# Swapping residues in an antibody Fv against a DUF6894 protein

The target is a DUF6894 domain-containing protein from an Alphaproteobacteria bacterium.

Target sequence: MRLVTAHMPRYYFNLRGRDALLQDEHGIPLPDGESAWYQAVRSAREVIRADLQIGIGWDGQAIEIIDESGIRIDEVPLHEVAQVFL

Starting heavy (VH) and light (VL) chains, each numbered sequentially: VH: EVQLVESGPALVKPTQTLTLTCSFSGFSPSGSVISYSWIRQPPGKALEWLALIASFGGEEYITYSSSLKTRLTISKDTSKSQVVLTMTNMDPVDTATYYCARSSLKRLDGRKLFELWGRGTLVTVSS VL: QPVLTQPPSASGTPGQRVTISCSGSSSNIGNSFVSWYQQVPGTAPKLLIYGDSKRASGVPDRFSGSKSATSASLAISGLQSEDEADYYCAALYLGDDPSVVFGGGTKLTVL

Backbone model:
């Protein structure tokens, strides 16, 4: 009678960028919101690395974490990530 | 409670290499990314940041002060709970108190730059 | 790269409100968060303010921080004799060679 199947929630990582919101249409199955947060920090770092040579600030830019119900449960501002490891 | 303790020689001769160790206790809290920095302060003078190291996603991220980067090496040994700074070609102007400091990025509380400091260790460079 | 500019000294009497300025540029204060540190002579610095205006744990609410454009300010209301210390601002420089930059420090005297 008991189901053995484990469900791993899917999280979506939207980039609120300079000119637009770039939606993540695929998402990633992750165990919980904390795991999603670490993934968002990783994604933010990749955006920072790609954008660092432009010298334009990341004010207002963030990775938004959306759960499978479509709710924004968290966000990672890009300028906060830079402070940890430049 | 987390503590940072700097250790190393109190006296270094000019041209020698300085090696400083920062011993830290405790784990990275869940939902956080931790970085360690070295900061120095010559007697009676302002603070100067030297280097930063963070471990994240199985990789290390290192940044050095641009004016000193050819003389500095920072590393972290997580198994020993230590961060190590090496500074080559020491000169009397490098006489300072050297501090280890911790920064964090926490999921719900944002980031705190140099939230925790060691007591510092005075390094005198003299012949 | 420019360092952050603080007045070298400030003073006030007990009970007064004093402010300490920290001037930078769009490449540091304008693009990152400002932190403030208190250093009592002979001791290590202690975090007072992070994220421009958030107080660190255990810091009295008479300490406050603010930022406007490329400048930041630390305000101390209800000044007390134990507030006599050196105060440093810090921010990130987010140019080609990213770094942490400090202000030159302000020696606060309580008269």
């Amino acid at each position: 009678m008991r189901l053995v199947t484990a469900h791993m929630p899917r999280y979506y990582f939207n980039l609120r960028g300079r000119d637009a919101l770039l939606q993540d249409e695929h998402g990633i199955p992750l165990p919980d919101g904390e795991s999603a947060w670490y993934q968002a920090v990783r994604s933010a770092r990749e955006v920072i690395r790609a954008d660092l040579q432009i010298g334009i600030g990341w004010d207002g830019q963030a990775i938004e974490i959306i759960d499978e119900s479509g709710i924004r449960i968290d966000e990672v501002p890009l300028h906060e990530v830079a402070q940890v490891f430049l | 409670e987390v503590q940072l303790v700097e250790s190393g020689p109190a006296l270094v001769k000019p041209t020698q290499t300085l090696t400083l160790t920062c011993s830290f206790s405790g784990f990275s809290p869940s939902g956080s990314v931790i970085s360690y920095s070295w900061i120095r302060q010559p007697p009676g003078k302002a603070l100067e940041w030297l280097a930063l190291i963070a471990s994240f996603g199985g990789e290390e991220y290192i940044t050095y002060s641009s004016s000193l980067k050819t003389r500095l090496t920072i590393s972290k040994d997580t198994s020993k709970s230590q961060v190590v700074l090496t500074m080559t070609n020491m000169d009397p102007v490098d006489t300072a108190t050297y501090y280890c400091a911790r920064s964090s990025l926490k999921r719900l509380d944002g980031r705190k730059l140099f939230e925790l400091w060691g007591r510092g260790t005075l390094v005198t460079v003299s012949s | 790269q420019p360092v952050l500019t603080q007045p070298p000294s400030a003073s006030g009497t007990p009970g007064q409100r004093v402010t300490i300025s920290c001037s930078g540029s769009s490449s540091n204060i304008g693009n990152s968060f400002v932190s403030w540190y208190q250093q009592v002579p002979g001791t290590a610095p202690k975090l007072l303010i992070y994220g421009d205006s958030k107080r660190a744990s255990g810091v009295p609410d008479r300490f406050s921080g603010s930022k406007s454009a490329t400048s930041a300010s630390l305000a101390i209301s209800g000044l007390q004799s134990e507030d006599e210390a050196d105060y440093y601002c810090a921010a990130l420089y987010l140019g080609d060679d990213p770094s942490v930059v400090f202000g030159g420090g302000t020696k606060l005297t309580v008269l």

None of these binders has been made or assayed; all structures and binding effects are predictions.

## Trial 1: heavy R107L and light P98K/S99I

Heavy R107 lies against target W37 and forms a salt bridge with target D74. Light P98 touches target L52 and L86, and light S99 grazes the latter. The three swaps, applied to this binder, yield a far looser predicted binder, so the starting design remains the incumbent.

The variant cannot be placed reliably on the target. Losing the salt bridge is a plausible cause, but so is putting a charged lysine beside two leucines.

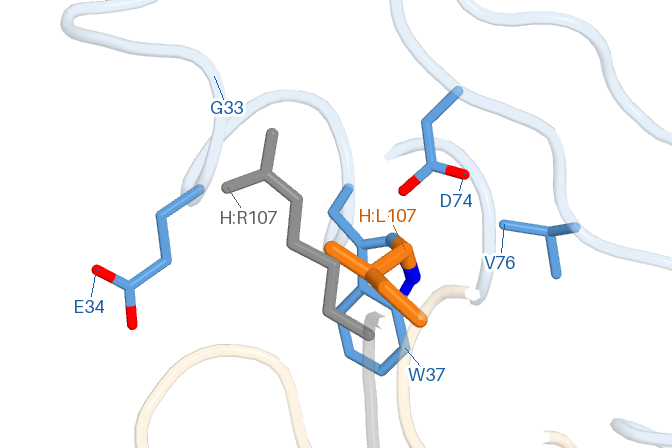
Heavy R107L, with the old side chain in gray, the new in orange, and target G33, E34, W37, D74 and V76 in blue. Here and below, any dashes link polar atoms that lie close in one sampled model; the text follows the consensus of the predictions, so the two can differ.

## Trial 2: heavy S32G/G110Y

Heavy S32 hydrogen-bonds through its backbone to target Y38, while heavy G110 only brushes target E80. For this pair, the model expects binding to fall, and the incumbent stays.

No dependable pose emerges. Removing one glycine and introducing another may change the shapes these two loops prefer, and either swap could be responsible.

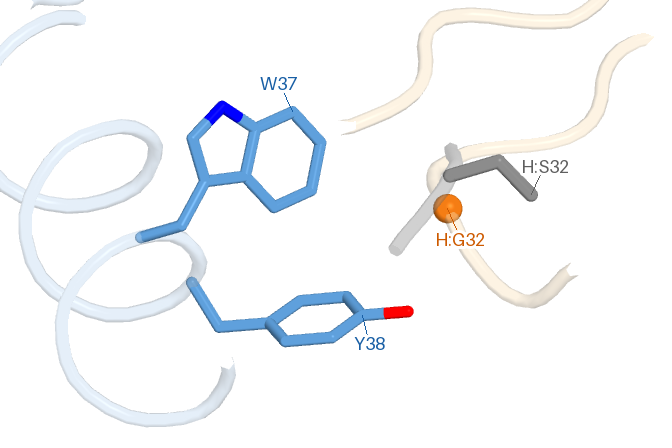
Heavy S32G beside target W37 and Y38.

## Trial 3: heavy G57Y and light V100S

Heavy G57 sits just within reach of target R42, as light V100 does of target L86. With both swapped, the predicted grip is kept as it was, and neither is retained.

Heavy Y57 rests against target Y38 and R42, and the backbone of light F33 gains a hydrogen bond to target Q83. Light S100 stays marginal, while heavy W49 and T63 lose contact with target L86. Gains and losses may cancel.

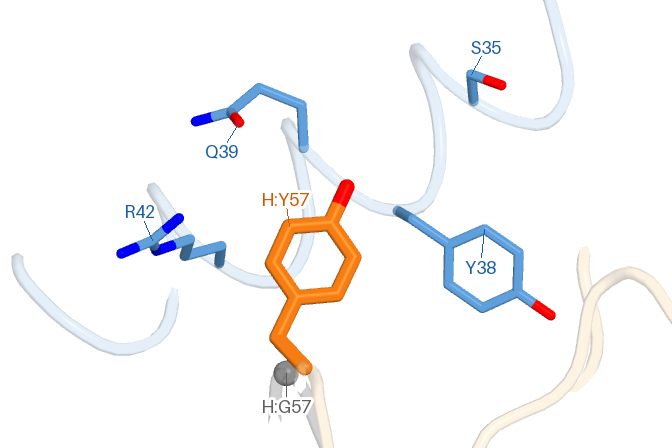
Heavy G57Y with target S35, Y38, Q39 and R42.

## Trial 4: heavy G31Q/S104I

The backbone of heavy G31 hydrogen-bonds to target Y38, and heavy S104 skims target V84. These swaps yield a binder predicted to match the incumbent, which stays.

Heavy Q31 trades the hydrogen bond for contact with target E34, and light P98 leaves target L52. Heavy I104 still hardly reaches the target, so its extra hydrophobic surface probably goes unused.

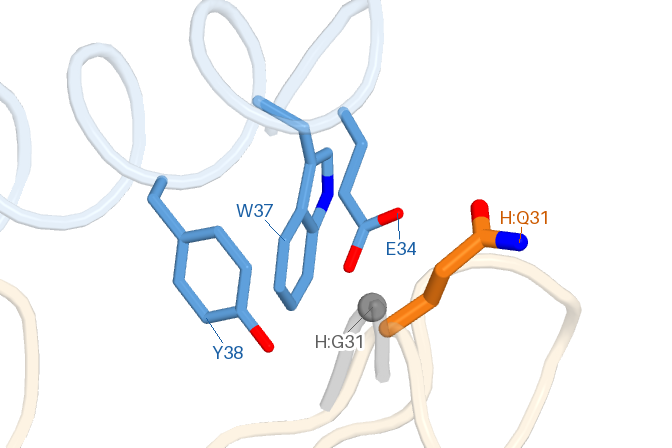
Heavy G31Q near target E34, W37 and Y38.

## Trial 5: heavy F56L and light F33Y

Heavy F56, in CDR-H2, covers Y38, V41 and R42 on a target helix. Light F33, in CDR-L1, meets target H79. For these swaps, the model expects binding to rise, and the variant becomes the incumbent.

Heavy L56 keeps all three contacts and adds target F85, while light Y33 stays against target H79. A branched leucine may fit this site better than a flat ring, although its effect cannot be separated from the tyrosine's.

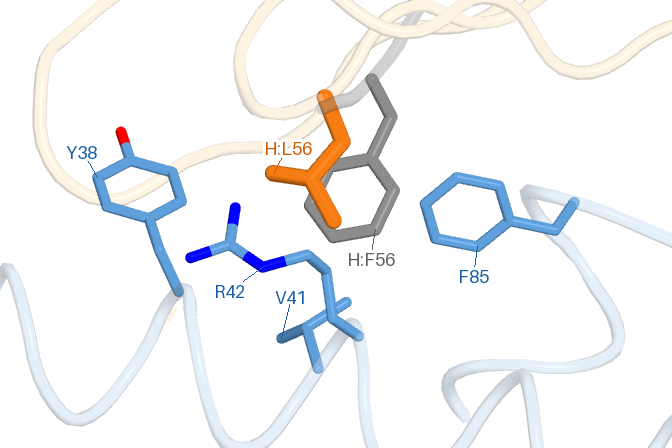
Heavy F56L among target Y38, V41, R42 and F85.

## Trial 6: light P98N

The binder is altered at light P98, whose ring touches target L52 and L86. Its modelled grip is unchanged, and proline stays.

Light N98 keeps only target L86, which suggests that this position's contact with target L52 contributes little.

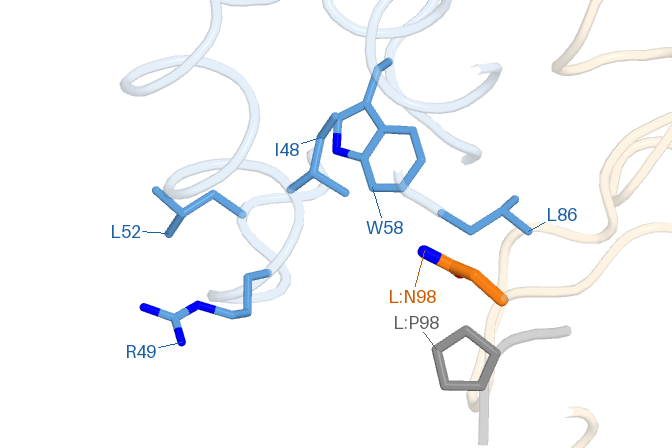
Light P98N with target I48, R49, L52, W58 and L86.

## Trial 7: heavy L105V

Heavy L105, in CDR-H3, reaches target W37, V41, E80, V81 and V84. Shortening it to valine yields an equivalent binder in the prediction, so leucine remains.

Heavy V105 touches only target W37 and V84, and heavy L113 loses contact with target Q83. A residue with many neighbors is not necessarily indispensable.

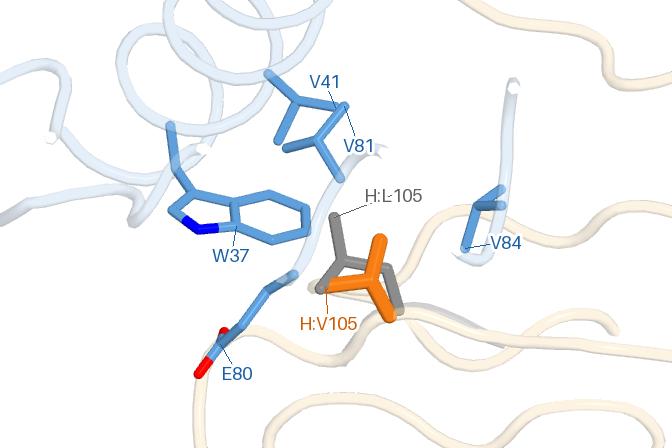
Heavy L105V facing target W37, V41, E80, V81 and V84.

## Trial 8: heavy G57E and light D96S

Heavy G57 scarcely meets target R42, and light D96 grazes target Q53. The model expects binding to rise with this pair, and both swaps are carried forward.

Heavy E57 lies against target Y38 and forms a salt bridge with target R42. Light S96 makes no lasting contact, and heavy L113 slips off target Q83. Tyrosine at heavy 57 reaches the same residues without a net gain in trial 3, so the negative charge is the likely benefit, though neither trial isolates it.

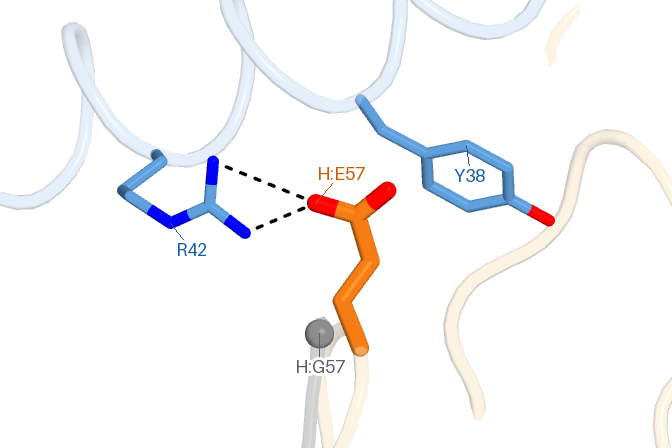
Heavy G57E beside target Y38 and R42.

## Trial 9: heavy L56Y

Heavy L56 nestles among target Y38, V41, R42 and F85. When tyrosine replaces it, the predicted grip is greatly loosened, and the incumbent stands.

Heavy Y56 keeps those neighbors and even hydrogen-bonds to the backbone of target Y38, while heavy R111 loses a salt bridge to target E80. The contacts alone do not explain so large a fall. Since phenylalanine is accommodated here, the added hydroxyl may crowd the site or be costly to bury.

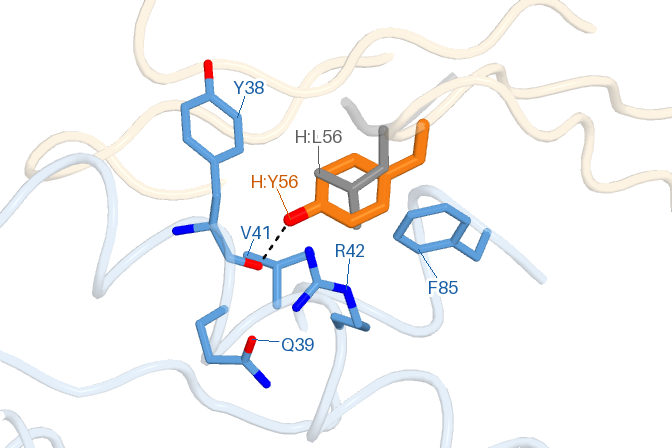
Heavy L56Y among target Y38, Q39, V41, R42 and F85.

## Trial 10: heavy L105A/G110D

Heavy L105 spans the largely hydrophobic patch around target W37 and V84, and heavy G110 brushes target E80. The swaps yield a binder computed to be on a par with the incumbent, and are not kept.

The pose shifts, leaving heavy A105 touching only target V84 and heavy D110 without a stable partner. Heavy S32 and S35 lose hydrogen bonds, and heavy V33 leaves target W37. In possible compensation, heavy L108 settles against target W37 and E80, and heavy E57 hydrogen-bonds to target Y38.

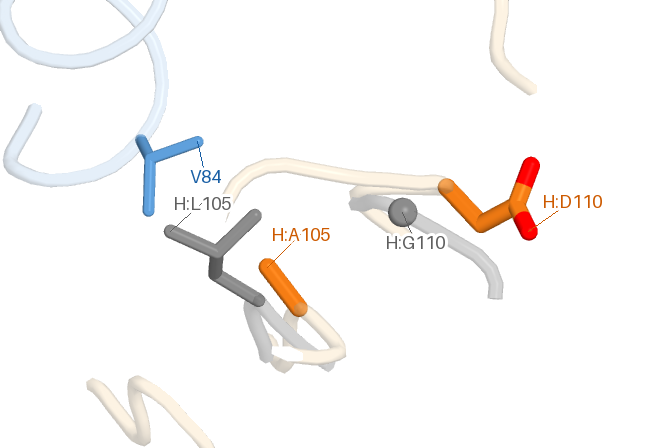
Heavy L105A/G110D with target V84, the old binder laid onto the new pose.

## Trial 11: heavy E59D

Heavy E59 makes only glancing contact with target R42. For E59D, the model expects binding to hold, and glutamate stays.

Aspartate is equally peripheral and carries the same charge, which probably explains the tie.

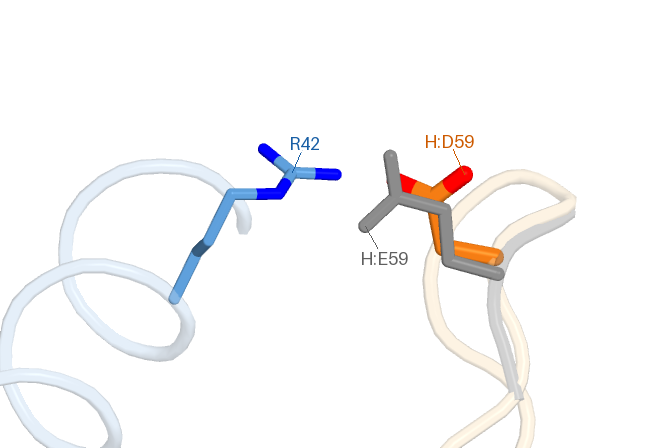
Heavy E59D near target R42.

## Trial 12: heavy L105A/R107E

Heavy L105 and R107 both lean on target W37, and the arginine also pairs with target D74. With both altered, the predicted grip is loosened sharply, and the swaps are dropped.

No trustworthy pose is found. Because alanine is tolerated in trial 10, suspicion falls on the glutamate, which could repel target D74. Trial 1 fits this reading, although heavy R107 is not swapped alone in either case.

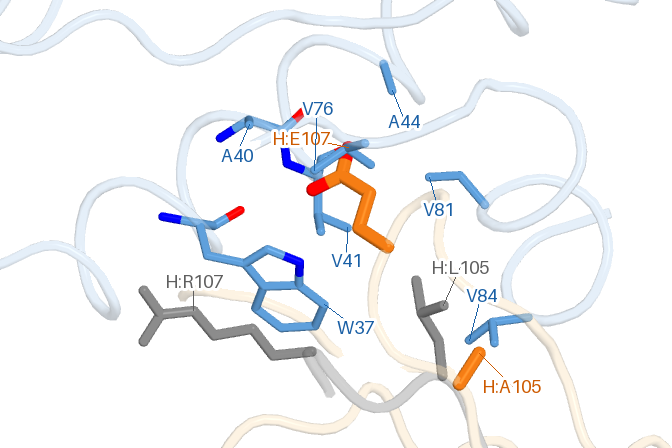
Heavy L105A/R107E laid onto the earlier design's pose, with target residues including W37, V41, V81 and V84.

## Trial 13: heavy R111T

Heavy R111, in CDR-H3, lies along target E80 and Q83, forming a salt bridge with the former. Threonine here yields a tighter predicted binder, the new incumbent.

Heavy T111 keeps both neighbors and hydrogen-bonds to the backbone and side chain of target E80. Light N31 gains a hydrogen bond to the backbone of target I56, while heavy L105 leaves target E80. A short polar residue may allow close, well-ordered bonds that outweigh a flexible salt bridge.

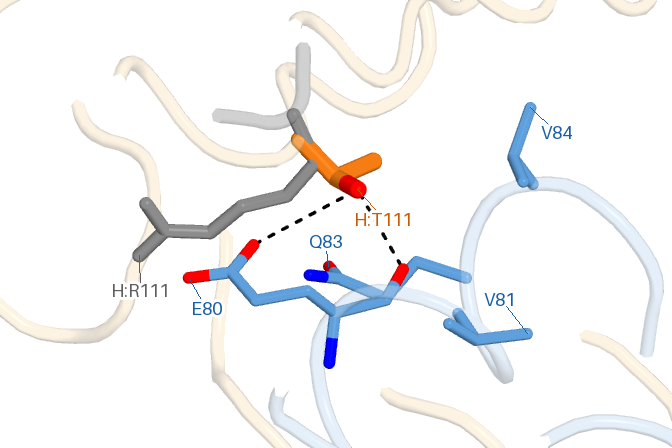
Heavy R111T with target E80, V81, Q83 and V84.

## Trial 14: light L94V

Light L94, in CDR-L3, rests on target L52 and W58. The model expects binding to hold with valine, and the incumbent is retained.

Light V94 keeps only target W58, and light N31 loses its bond to target I56. Heavy L52 and light V100 close on target L86, perhaps making up the difference.

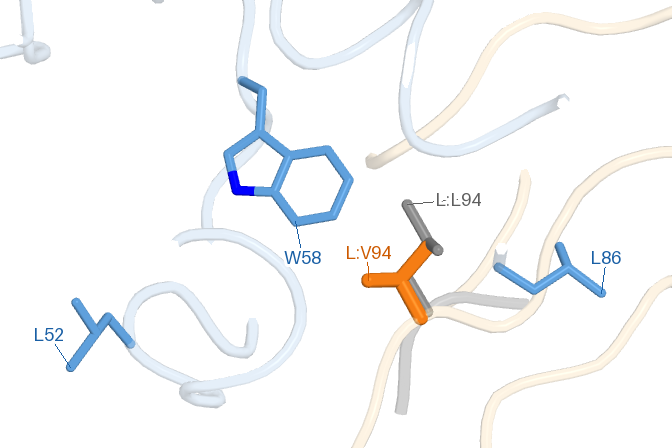
Light L94V near target L52, W58 and L86.

## Trial 15: heavy D109E/L113K and light G95S

Heavy D109 has no consistent target contact, heavy L113 grazes target Q83, and light G95 skims target L52. The three swaps tighten the predicted grip, and all are kept.

Heavy K113 hydrogen-bonds to the backbone of target Q83 and L86, whereas heavy E109 and light S95 add no contacts. Elsewhere, light K54 gains a salt bridge to target E80, and packing rearranges around target E80, V84 and L86. Lysine suits the exposed carbonyl oxygens at a helix's C-terminal end, making heavy L113K the likeliest contributor, though an unproven one.

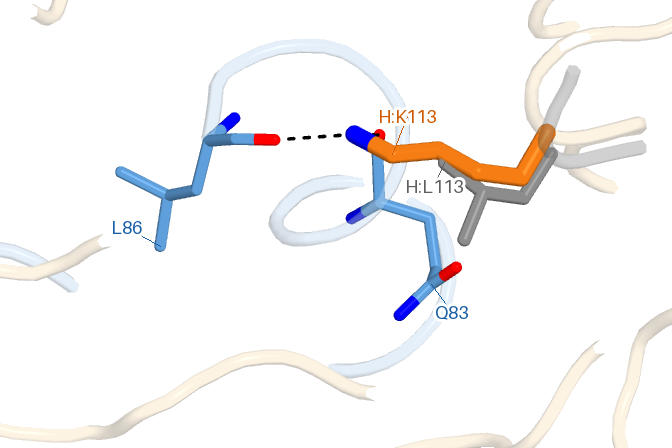
Heavy L113K beside target Q83 and L86.

## The final design

The best design carries heavy F56L/G57E/D109E/R111T/L113K and light F33Y/G95S/D96S. It is predicted to bind far more tightly than the start, with a confidently modelled interface.

Final sequences: VH: EVQLVESGPALVKPTQTLTLTCSFSGFSPSGSVISYSWIRQPPGKALEWLALIASLEGEEYITYSSSLKTRLTISKDTSKSQVVLTMTNMDPVDTATYYCARSSLKRLEGTKKFELWGRGTLVTVSS VL: QPVLTQPPSASGTPGQRVTISCSGSSSNIGNSYVSWYQQVPGTAPKLLIYGDSKRASGVPDRFSGSKSATSASLAISGLQSEDEADYYCAALYLSSDPSVVFGGGTKLTVL

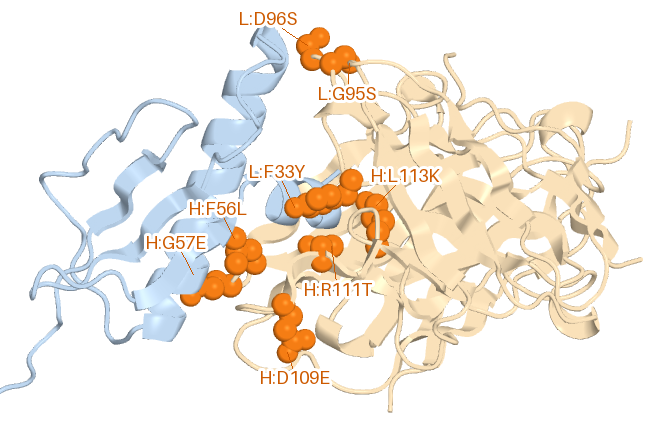
The final complex, with the target pale blue, the binder pale orange and side chains that differ from the start as orange spheres.

## What this target wants

The predictions favor hydrophobic cover for target W37, Y38, V41, V84 and F85, supplied by heavy V33, L52, A54, L56 and L105. Light Y33 sits against target H79, and light L92, L94 and P98 cover the patch around target L52, W58 and L86. Heavy 105 and light 94 tolerate smaller side chains, without predicted gain.

Around this core, they favor complementary polar groups: an acid at heavy 57 for target R42, arginine at heavy 107 for target D74, threonine at heavy 111 for target E80, and lysine at heavy 113 for the target's C-terminal backbone. Of these, only the threonine's benefit is isolated by a single swap.

They argue against tyrosine at heavy 56 and, less directly, against replacing heavy R107 or combining heavy S32G with G110Y.